The binder covers a largely hydrophobic surface where helices meet strands on its target, a polyhydroxyalkanoic acid system family protein from the Terrabacteria group. Leucine, isoleucine and aromatic side chains make up much of this site, accompanied by arginines, glutamines and threonines.

Target sequence: MPKSTVTVPHTLGKEEALNRLTGLLSQAKAQYGDRITDVHENWTESGGTFSFKAMNFTICGSLDVTDTDVEINGEYPWAAKPFQGTIEATLRERAERLLA

The starting design is a 67-residue minibinder that meets this surface with two helices.

Starting sequence: QQQQEEEESEEQRIRRDQLSLVAALKGMAYAAAAAQRMGGESEETRRRIERMMQREMREFDEEIEQQ

In silico complex, binder last:
């Protein structure tokens, strides 16, 4: 499986950054209803793993959170490989805003 | 404008940015599905899929710009 890694700096500290991230998929499920299914999350004091199904594809990844950075690791289907650059740039931009 | 966003609820901004990030993840799944259905290798098909993916990623930001 192709993998992608995005690292986003922040000044929130580990606990606040993690707090903003732990509700992410639950908020998405509330917003998108049946368009996002099979939501699974497992959070720790320093990160977590997550997965969900959208458009018949399973998206999964992990997060590593420190006092100064969040590292987002994702796995995606080979069919999405040509779009990796756009996906990474978008994820970085939006995560940067979230963690500002 | 940045001050106006800070004067509005910080929780509202965080929720908005959470949903915006999820939209990016959703766009990735859409691109994968479209590429698998359409072949995904030609330049013309890739550009079409990219436009469709970006449309899926913009749902929240588009609503904000219309205010």
């Amino acid at each position: 499986m192709p993998k992608s890694t995005v690292t986003v700096p922040h000044t929130l500290g580990k606990e606040e950054a993690l707090n903003r991230l732990t509700g992410l998929l639950s908020q998405a499920k509330a917003q998108y209803g049946d368009r996002i299914t099979d939501v699974h999350e497992n959070w720790t004091e320093s990160g977590g793993t997550f997965s969900f199904k959208a458009m018949n594809f399973t998206i999964c990844g992990s997060l590593d959170v420190t006092d100064t950075d969040v590292e987002i690791n994702g796995e995606y289907p080979w069919a999405a490989k040509p779009f990796q650059g756009t996906i990474e740039a978008t994820l970085r931009e939006r995560a940067e805003r979230l963690l500002a | 404008q940045q001050q106006q966003e800070e004067e509005e609820s910080e929780e509202q901004r965080i929720r908005r940015d959470q949903l915006s990030l999820v939209a990016a993840l959703k766009g990735m799944a859409y691109a994968a599905a479209a590429a698998q259905r359409m072949g995904g290798e030609s330049e013309e098909t890739r550009r079409r899929i990219e436009r469709m993916m970006q449309r899926e990623m913009r749902e929240f930001d588009e609503e904000i710009e219309q205010q």

All structures and changes in binding described here are a computer model's predictions, and none has been measured. Each variant is made from the current lead, the best design so far, and compared with it. Mutations are always in the binder.

## Variant 1: I49V

Binder Ile49, in the second helix, rests against target Phe83. What happens when I49V trims it by one carbon?

Prediction: The modelled interaction gets weaker, and the starting design remains the current lead. Valine still reaches Phe83, but probably covers less of its ring.

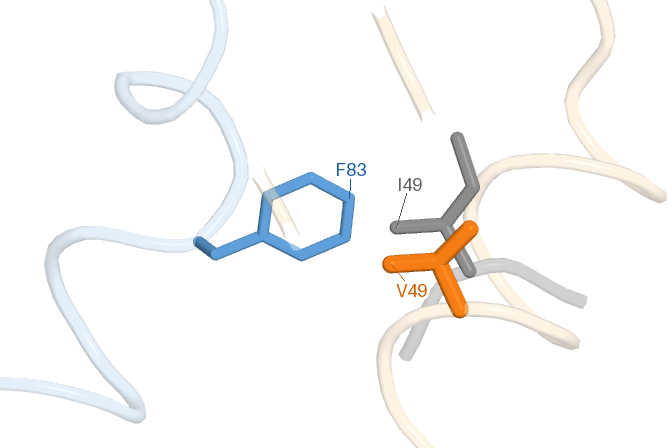
I49V beside target Phe83, with the old side chain in gray, the new one in orange and the target in blue. The close-ups each come from a single predicted structure, whose polar contacts are dashed; some don't hold up in repeat predictions, and the text doesn't count them.

## Variant 2: M28Y

In the first helix, binder Met28 touches target Ile59, Tyr76 and Ile87. How does M28Y fare?

Prediction: Predicted affinity is higher, and M28Y is carried forward. On the target, the tyrosine keeps Tyr76 and Ile87, trades Ile59 for Ala80, and hydrogen bonds to Ser4. It likely suits the site by combining a ring for hydrophobic packing with a hydroxyl for the serine. Elsewhere, binder Asp17 gains a salt bridge with target Arg97.

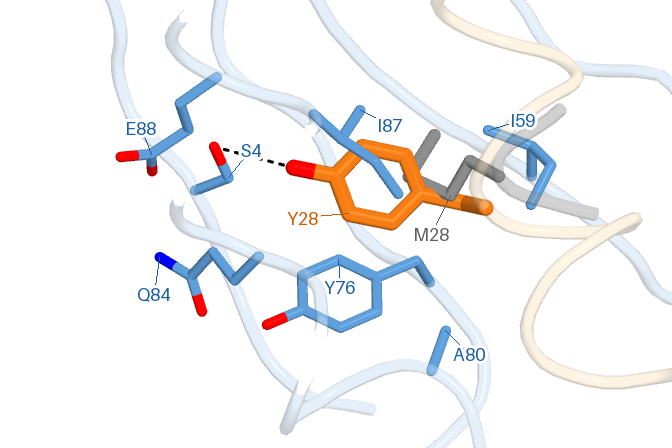
M28Y among target Ser4, Ile59, Tyr76, Ala80 and Ile87.

## Variant 3: A32I and Q36E

Binder Ala32 sits against target Phe57, Pro77 and Ala79, and binder Gln36 also meets Phe57. What do A32I and Q36E do together in the first helix?

Prediction: The pair scores below the current lead and is dropped. Both new residues touch target Phe57, and the isoleucine also meets Ile59, Pro77 and Ala80. Crowding or the added charge could be responsible, but the mutations are not tested separately.

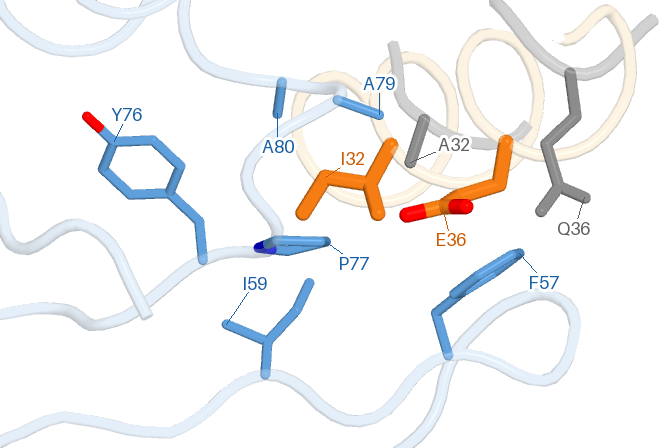
A32I and Q36E near target Phe57, Ile59, Pro77, Ala79 and Ala80.

## Variant 4: M57L

Binder Met57, in the second helix, contacts target Thr90, while its backbone hydrogen bonds to target Arg94. What follows from M57L?

Prediction: The predicted effect is positive, so M57L joins the current lead. Leucine only grazes those target residues, which leaves the gain unexplained by its own contacts. A hydrogen bond gained between binder Glu50 and target Thr86 may contribute.

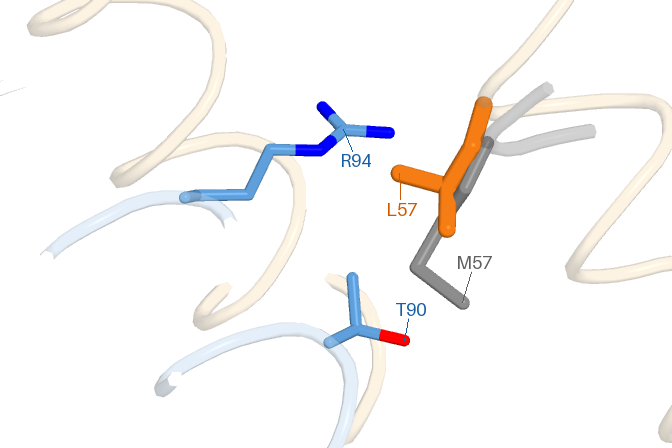
M57L beside target Thr90 and Arg94.

## Variant 5: L25T

Binder Leu25 extends from the first helix to target Phe50, Phe52 and Leu91. How does this patch respond to L25T?

Prediction: The modelled interaction gets much weaker, and leucine stays. Threonine retains only target Leu91. It is probably too short to reach the rings, and its hydroxyl is a poor match for nonpolar surroundings.

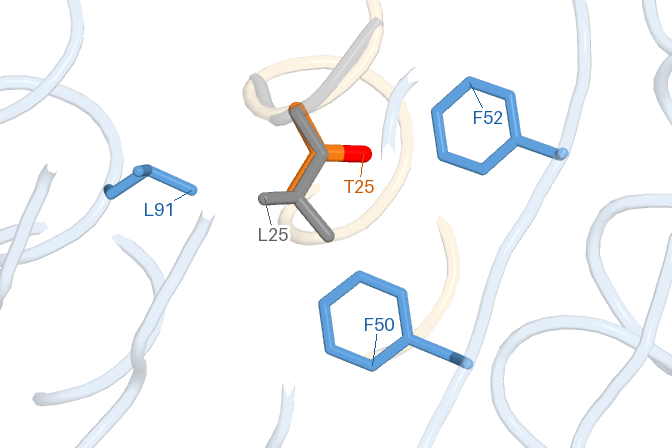
L25T with target Phe50, Phe52 and Leu91.

## Variant 6: A31E

Binder Ala31, in the first helix, lies against target Ala80 and Phe83. What is the effect of A31E?

Prediction: Predicted affinity is far lower, and the mutation is discarded. The model cannot place this variant reliably, so its contacts are unknown. A long, charged side chain plausibly fits badly where a methyl group meets a hydrophobic surface.

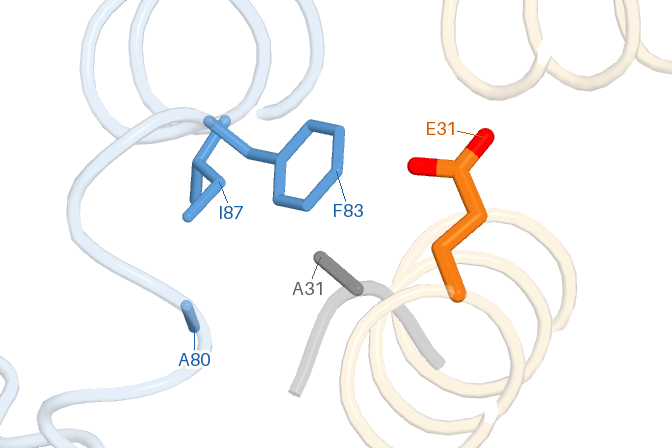
A31E near target Ala80, Phe83 and Ile87.

## Variant 7: G27L and M53W

Binder Gly27, in the first helix, just brushes target Ile87, while binder Met53, in the second, contacts target Phe83 and Ile87. What if G27L and M53W enlarge both?

Prediction: This variant is expected to be a much weaker binder and is set aside. The leucine reaches target Ile87 and Thr90, and the tryptophan adds target Thr86, but binder Ser20 loses its backbone hydrogen bond to target Arg94. Bulk at either position may shift how the helices sit.

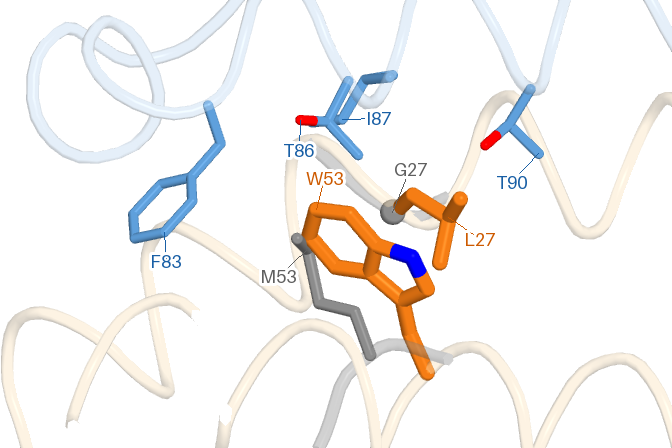
G27L and M53W with target Phe83, Thr86, Ile87 and Thr90.

## Variant 8: D61W

Binder Asp61, late in the second helix, forms a salt bridge with target Arg94. How does D61W compare?

Prediction: It scores far below the current lead, which keeps its aspartate. No trustworthy arrangement of the complex emerges. Tryptophan cannot supply a negative charge to pair with the arginine, a likely reason for the drop.

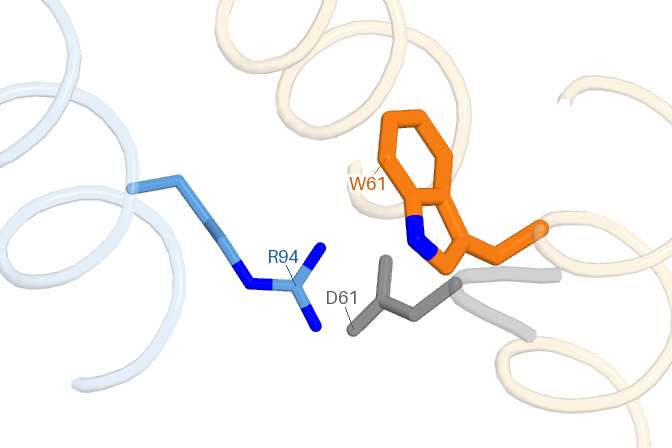
D61W beside target Arg94.

## Variant 9: L21M

Binder Leu21, in the first helix, nestles against target Leu91, Arg94 and Ala95. What does L21M change?

Prediction: The predicted effect is strongly negative, so leucine is retained. Methionine keeps these partners and adds target Leu24 and Leu98, while neighbouring binder Ser20 loses its backbone hydrogen bond to target Arg94. The contacts offer no clear explanation, though leucine's branched, less flexible shape may fit better.

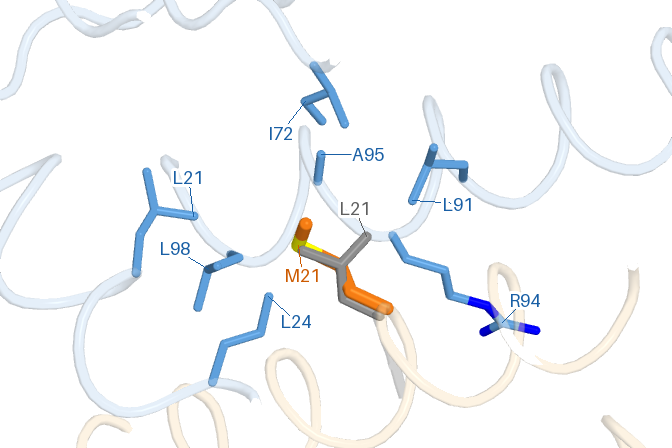
Binder L21M among target Leu24, Leu91, Arg94, Ala95 and Leu98.

## Variant 10: A29W

Binder Ala29, in the first helix, touches Ala54 and Ile59 on the target's strands. What comes of A29W?

Prediction: Modelled affinity falls sharply, and alanine stays. Tryptophan contacts target Ala54 and Met55 but loses Ile59, and binder Leu19, Val22 and Ala24 also give up contacts. The large ring probably lacks room and displaces the helix.

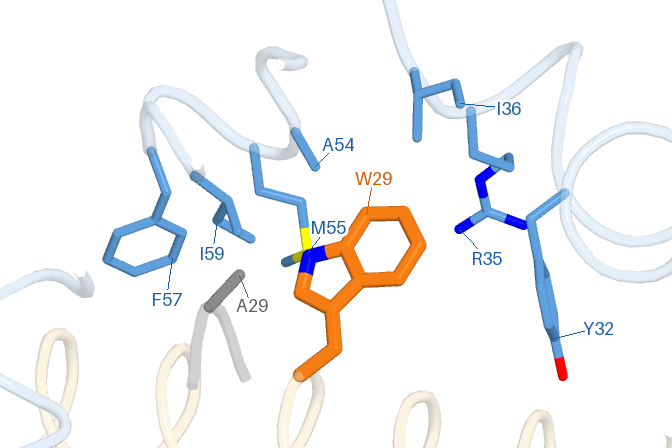
A29W near target Tyr32, Ala54, Met55, Phe57 and Ile59.

## Variant 11: Q18L

Binder Gln18, in the first helix, hydrogen bonds to the backbone of target Arg20 and touches target Leu24 and Leu98. Where does Q18L leave the design?

Prediction: Predicted affinity is about the same, and the current lead stands. Leucine gives up the hydrogen bond, keeps the hydrophobic partners and adds the target's Leu21. The extra packing may offset the lost bond.

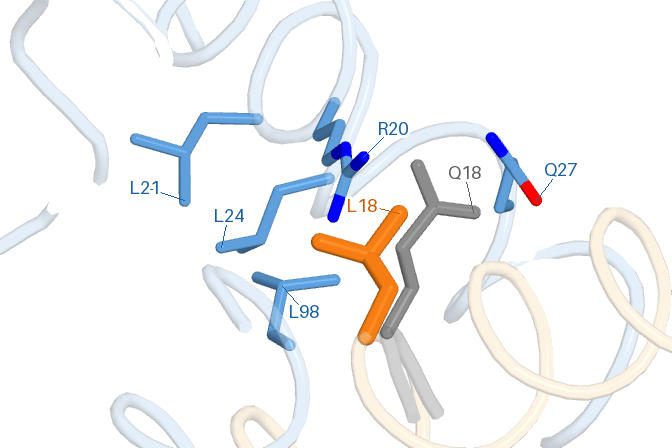
Q18L with target Arg20, Leu21, Leu24 and Leu98.

## Variant 12: Y28F

Binder Tyr28 hydrogen bonds to target Ser4 and lies against target Tyr76 and Ile87. What happens when Y28F removes its hydroxyl?

Prediction: The modelled interaction becomes far weaker, so tyrosine remains. Phenylalanine touches target Ile59, Tyr76, Ala80 and Ile87, but cannot bond to Ser4. This suggests that tyrosine's advantage depends on its hydroxyl, with the ring alone being insufficient.

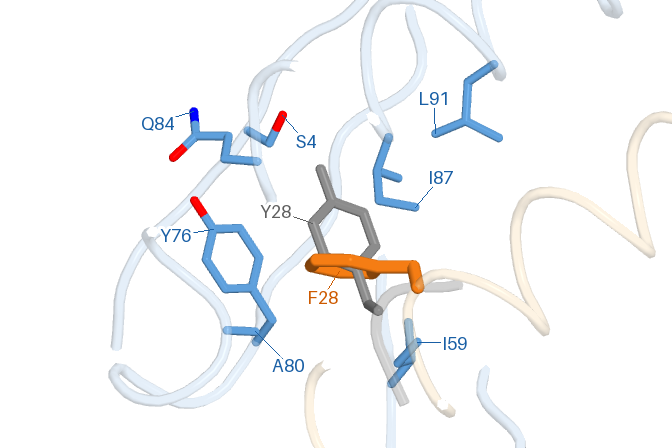
Y28F among target Ser4, Ile59, Tyr76, Ala80 and Ile87.

## Variant 13: R46W

Binder Arg46, early in the second helix, leans on target Pro82 and Phe83. How does an aromatic replacement, R46W, perform?

Prediction: It is expected to bind much more weakly and is not kept. Tryptophan has the same partners, so local contacts do not explain the result. Distant binder Phe60 and Ile64 both lose target Gln31, hinting that the helix shifts.

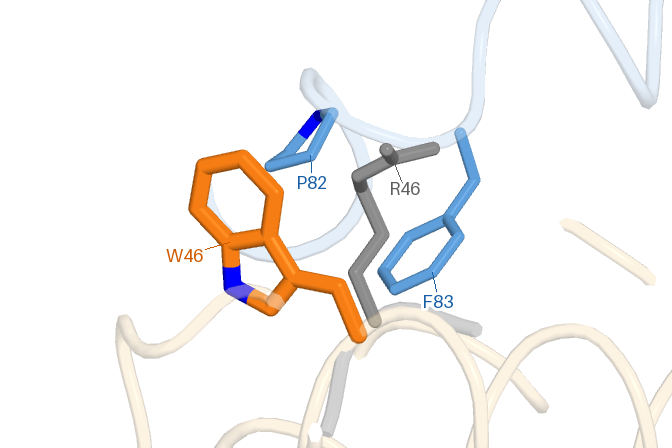
R46W beside target Pro82 and Phe83.

## Variant 14: I49V

Binder Ile49 still touches target Phe83. What does I49V do with M28Y and M57L in place?

Prediction: The variant scores far below the current lead, and isoleucine stays. Valine again holds Phe83, but binder Arg46 loses target Pro82. Both tests suggest that isoleucine's extra carbon supports packing here.

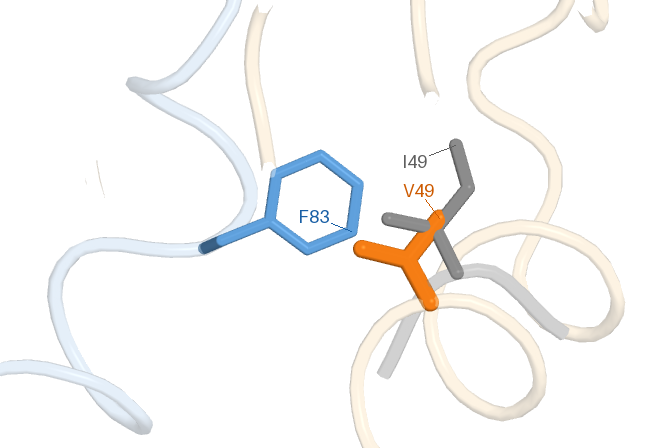
I49V next to target Phe83.

## Variant 15: Y28M and Y30F

Binder Tyr28 engages target Ser4, Tyr76 and Ile87, while nearby binder Tyr30 contacts target Met55. What results from pairing the reversion Y28M with Y30F?

Prediction: Predicted affinity is lower, and neither mutation is adopted. Methionine regains target Ile59 but has no bond to Ser4, and phenylalanine keeps Met55. The missing bond would fit the other results at position 28, although Y30F may contribute.

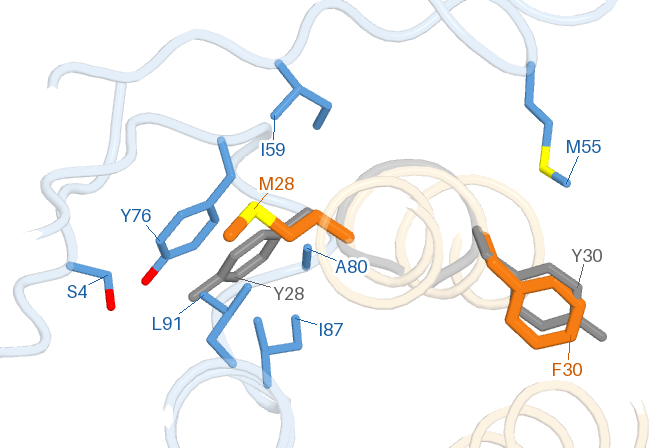
Y28M and Y30F with target Ser4, Met55, Ile59, Tyr76 and Ile87.

## Variant 16: L25V

Binder Leu25 contacts target Phe50, Phe52 and Leu91. What about L25V, which is smaller but still nonpolar?

Prediction: The predicted effect is large and negative, leaving the current lead unchanged. Valine touches only target Phe52. Since the similarly sized threonine also fares badly, this position seems to need leucine's reach.

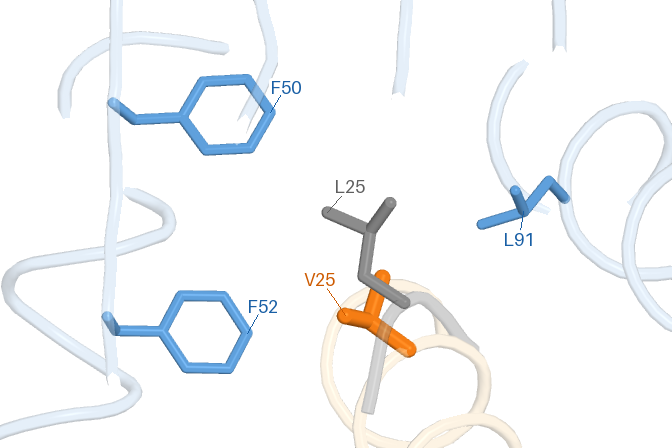
L25V with target Phe50, Phe52 and Leu91.

## Variant 17: F60M

Binder Phe60, in the second helix, rests on target Gln31 and Tyr32. How does F60M affect the interface?

Prediction: The modelled interaction gets stronger, and F60M enters the current lead. Methionine keeps only Tyr32. Elsewhere, the backbone of binder Leu19 gains a hydrogen bond to that tyrosine, and binder Glu63 forms a salt bridge with target Arg35. The slimmer, flexible side chain may let these partners approach.

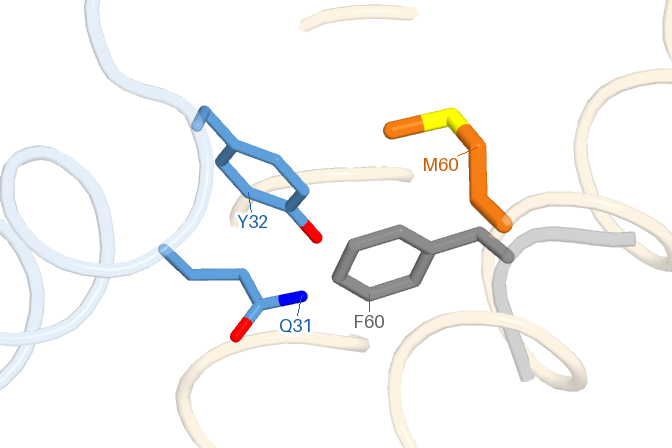
F60M beside target Gln31 and Tyr32.

## Variant 18: Q18L

Binder Gln18 still bonds to the backbone of target Arg20 and meets target Leu24 and Leu98. How does Q18L fare alongside F60M?

Prediction: It scores roughly level with the current lead, so glutamine stays. Leucine again exchanges the hydrogen bond for contact with target Leu21, apparently an even trade.

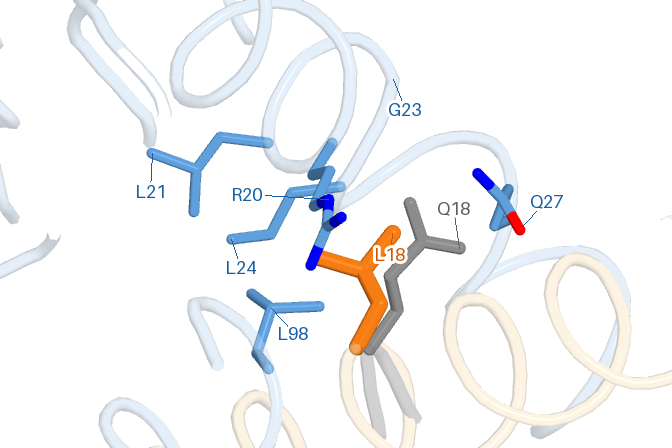
Q18L near target Arg20, Leu21, Leu24, Gln27 and Leu98.

## Variant 19: G40A and I64V

Binder Gly40, in the loop between the helices, has no lasting target contact, and binder Ile64, in the second helix, only skims target Gln31 and Tyr32. What do G40A and I64V do together?

Prediction: The variant is expected to be a stronger binder, and both mutations are kept. Alanine lightly touches target Pro82 and Phe83, valine settles against target Gln31, and binder Gln54 gains a hydrogen bond to target Thr90. A stiffer loop or a closer fit at the helix end could help, but neither mutation can be credited alone.

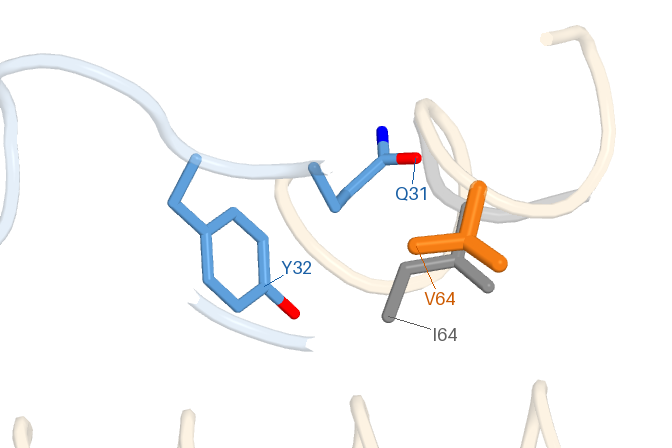
I64V beside target Gln31 and Tyr32.

## What this target wants

The best design overall is variant 19, which carries M28Y, G40A, M57L, F60M and I64V. Its predicted affinity is far higher than that of the starting design, and the model is confident in its interface.

Final sequence: QQQQEEEESEEQRIRRDQLSLVAALKGYAYAAAAAQRMGAESEETRRRIERMMQRELREMDEEVEQQ

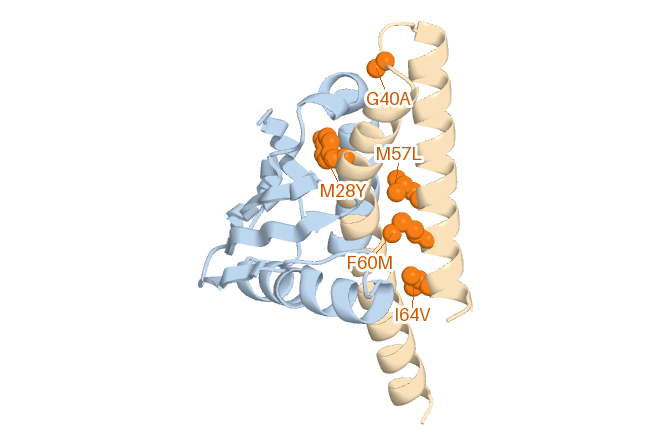
The whole final complex, with the target in pale blue, the binder in pale orange and side chains that differ from the start as orange spheres.

The predictions favor a first helix with closely fitted hydrophobic side chains. Binder Leu21 lies against the target's helices, and binder Leu25 reaches target Phe50, Phe52 and Leu91. Position 28 does best with tyrosine, whose hydroxyl meets target Ser4. Alanine is preferred to the replacements tried at binder positions 29 and 31, while position 18 accepts glutamine or leucine.

On the binder's second helix, they favor Arg46 and Ile49 against target Phe83, leucine at 57, methionine at 60 against target Tyr32, and Asp61 paired with target Arg94. Binder Ala40 and Val64 are supported only as a pair.

The predictions argue against shortening binder Leu25 or Ile49, removing the hydroxyl at 28, placing glutamate at 31, or introducing tryptophan at 29, 46 or 61. Touching more of the target is no guarantee of higher predicted affinity, as L21M and the G27L and M53W pair show. This surface appears to reward matching shape and well-placed polar partners.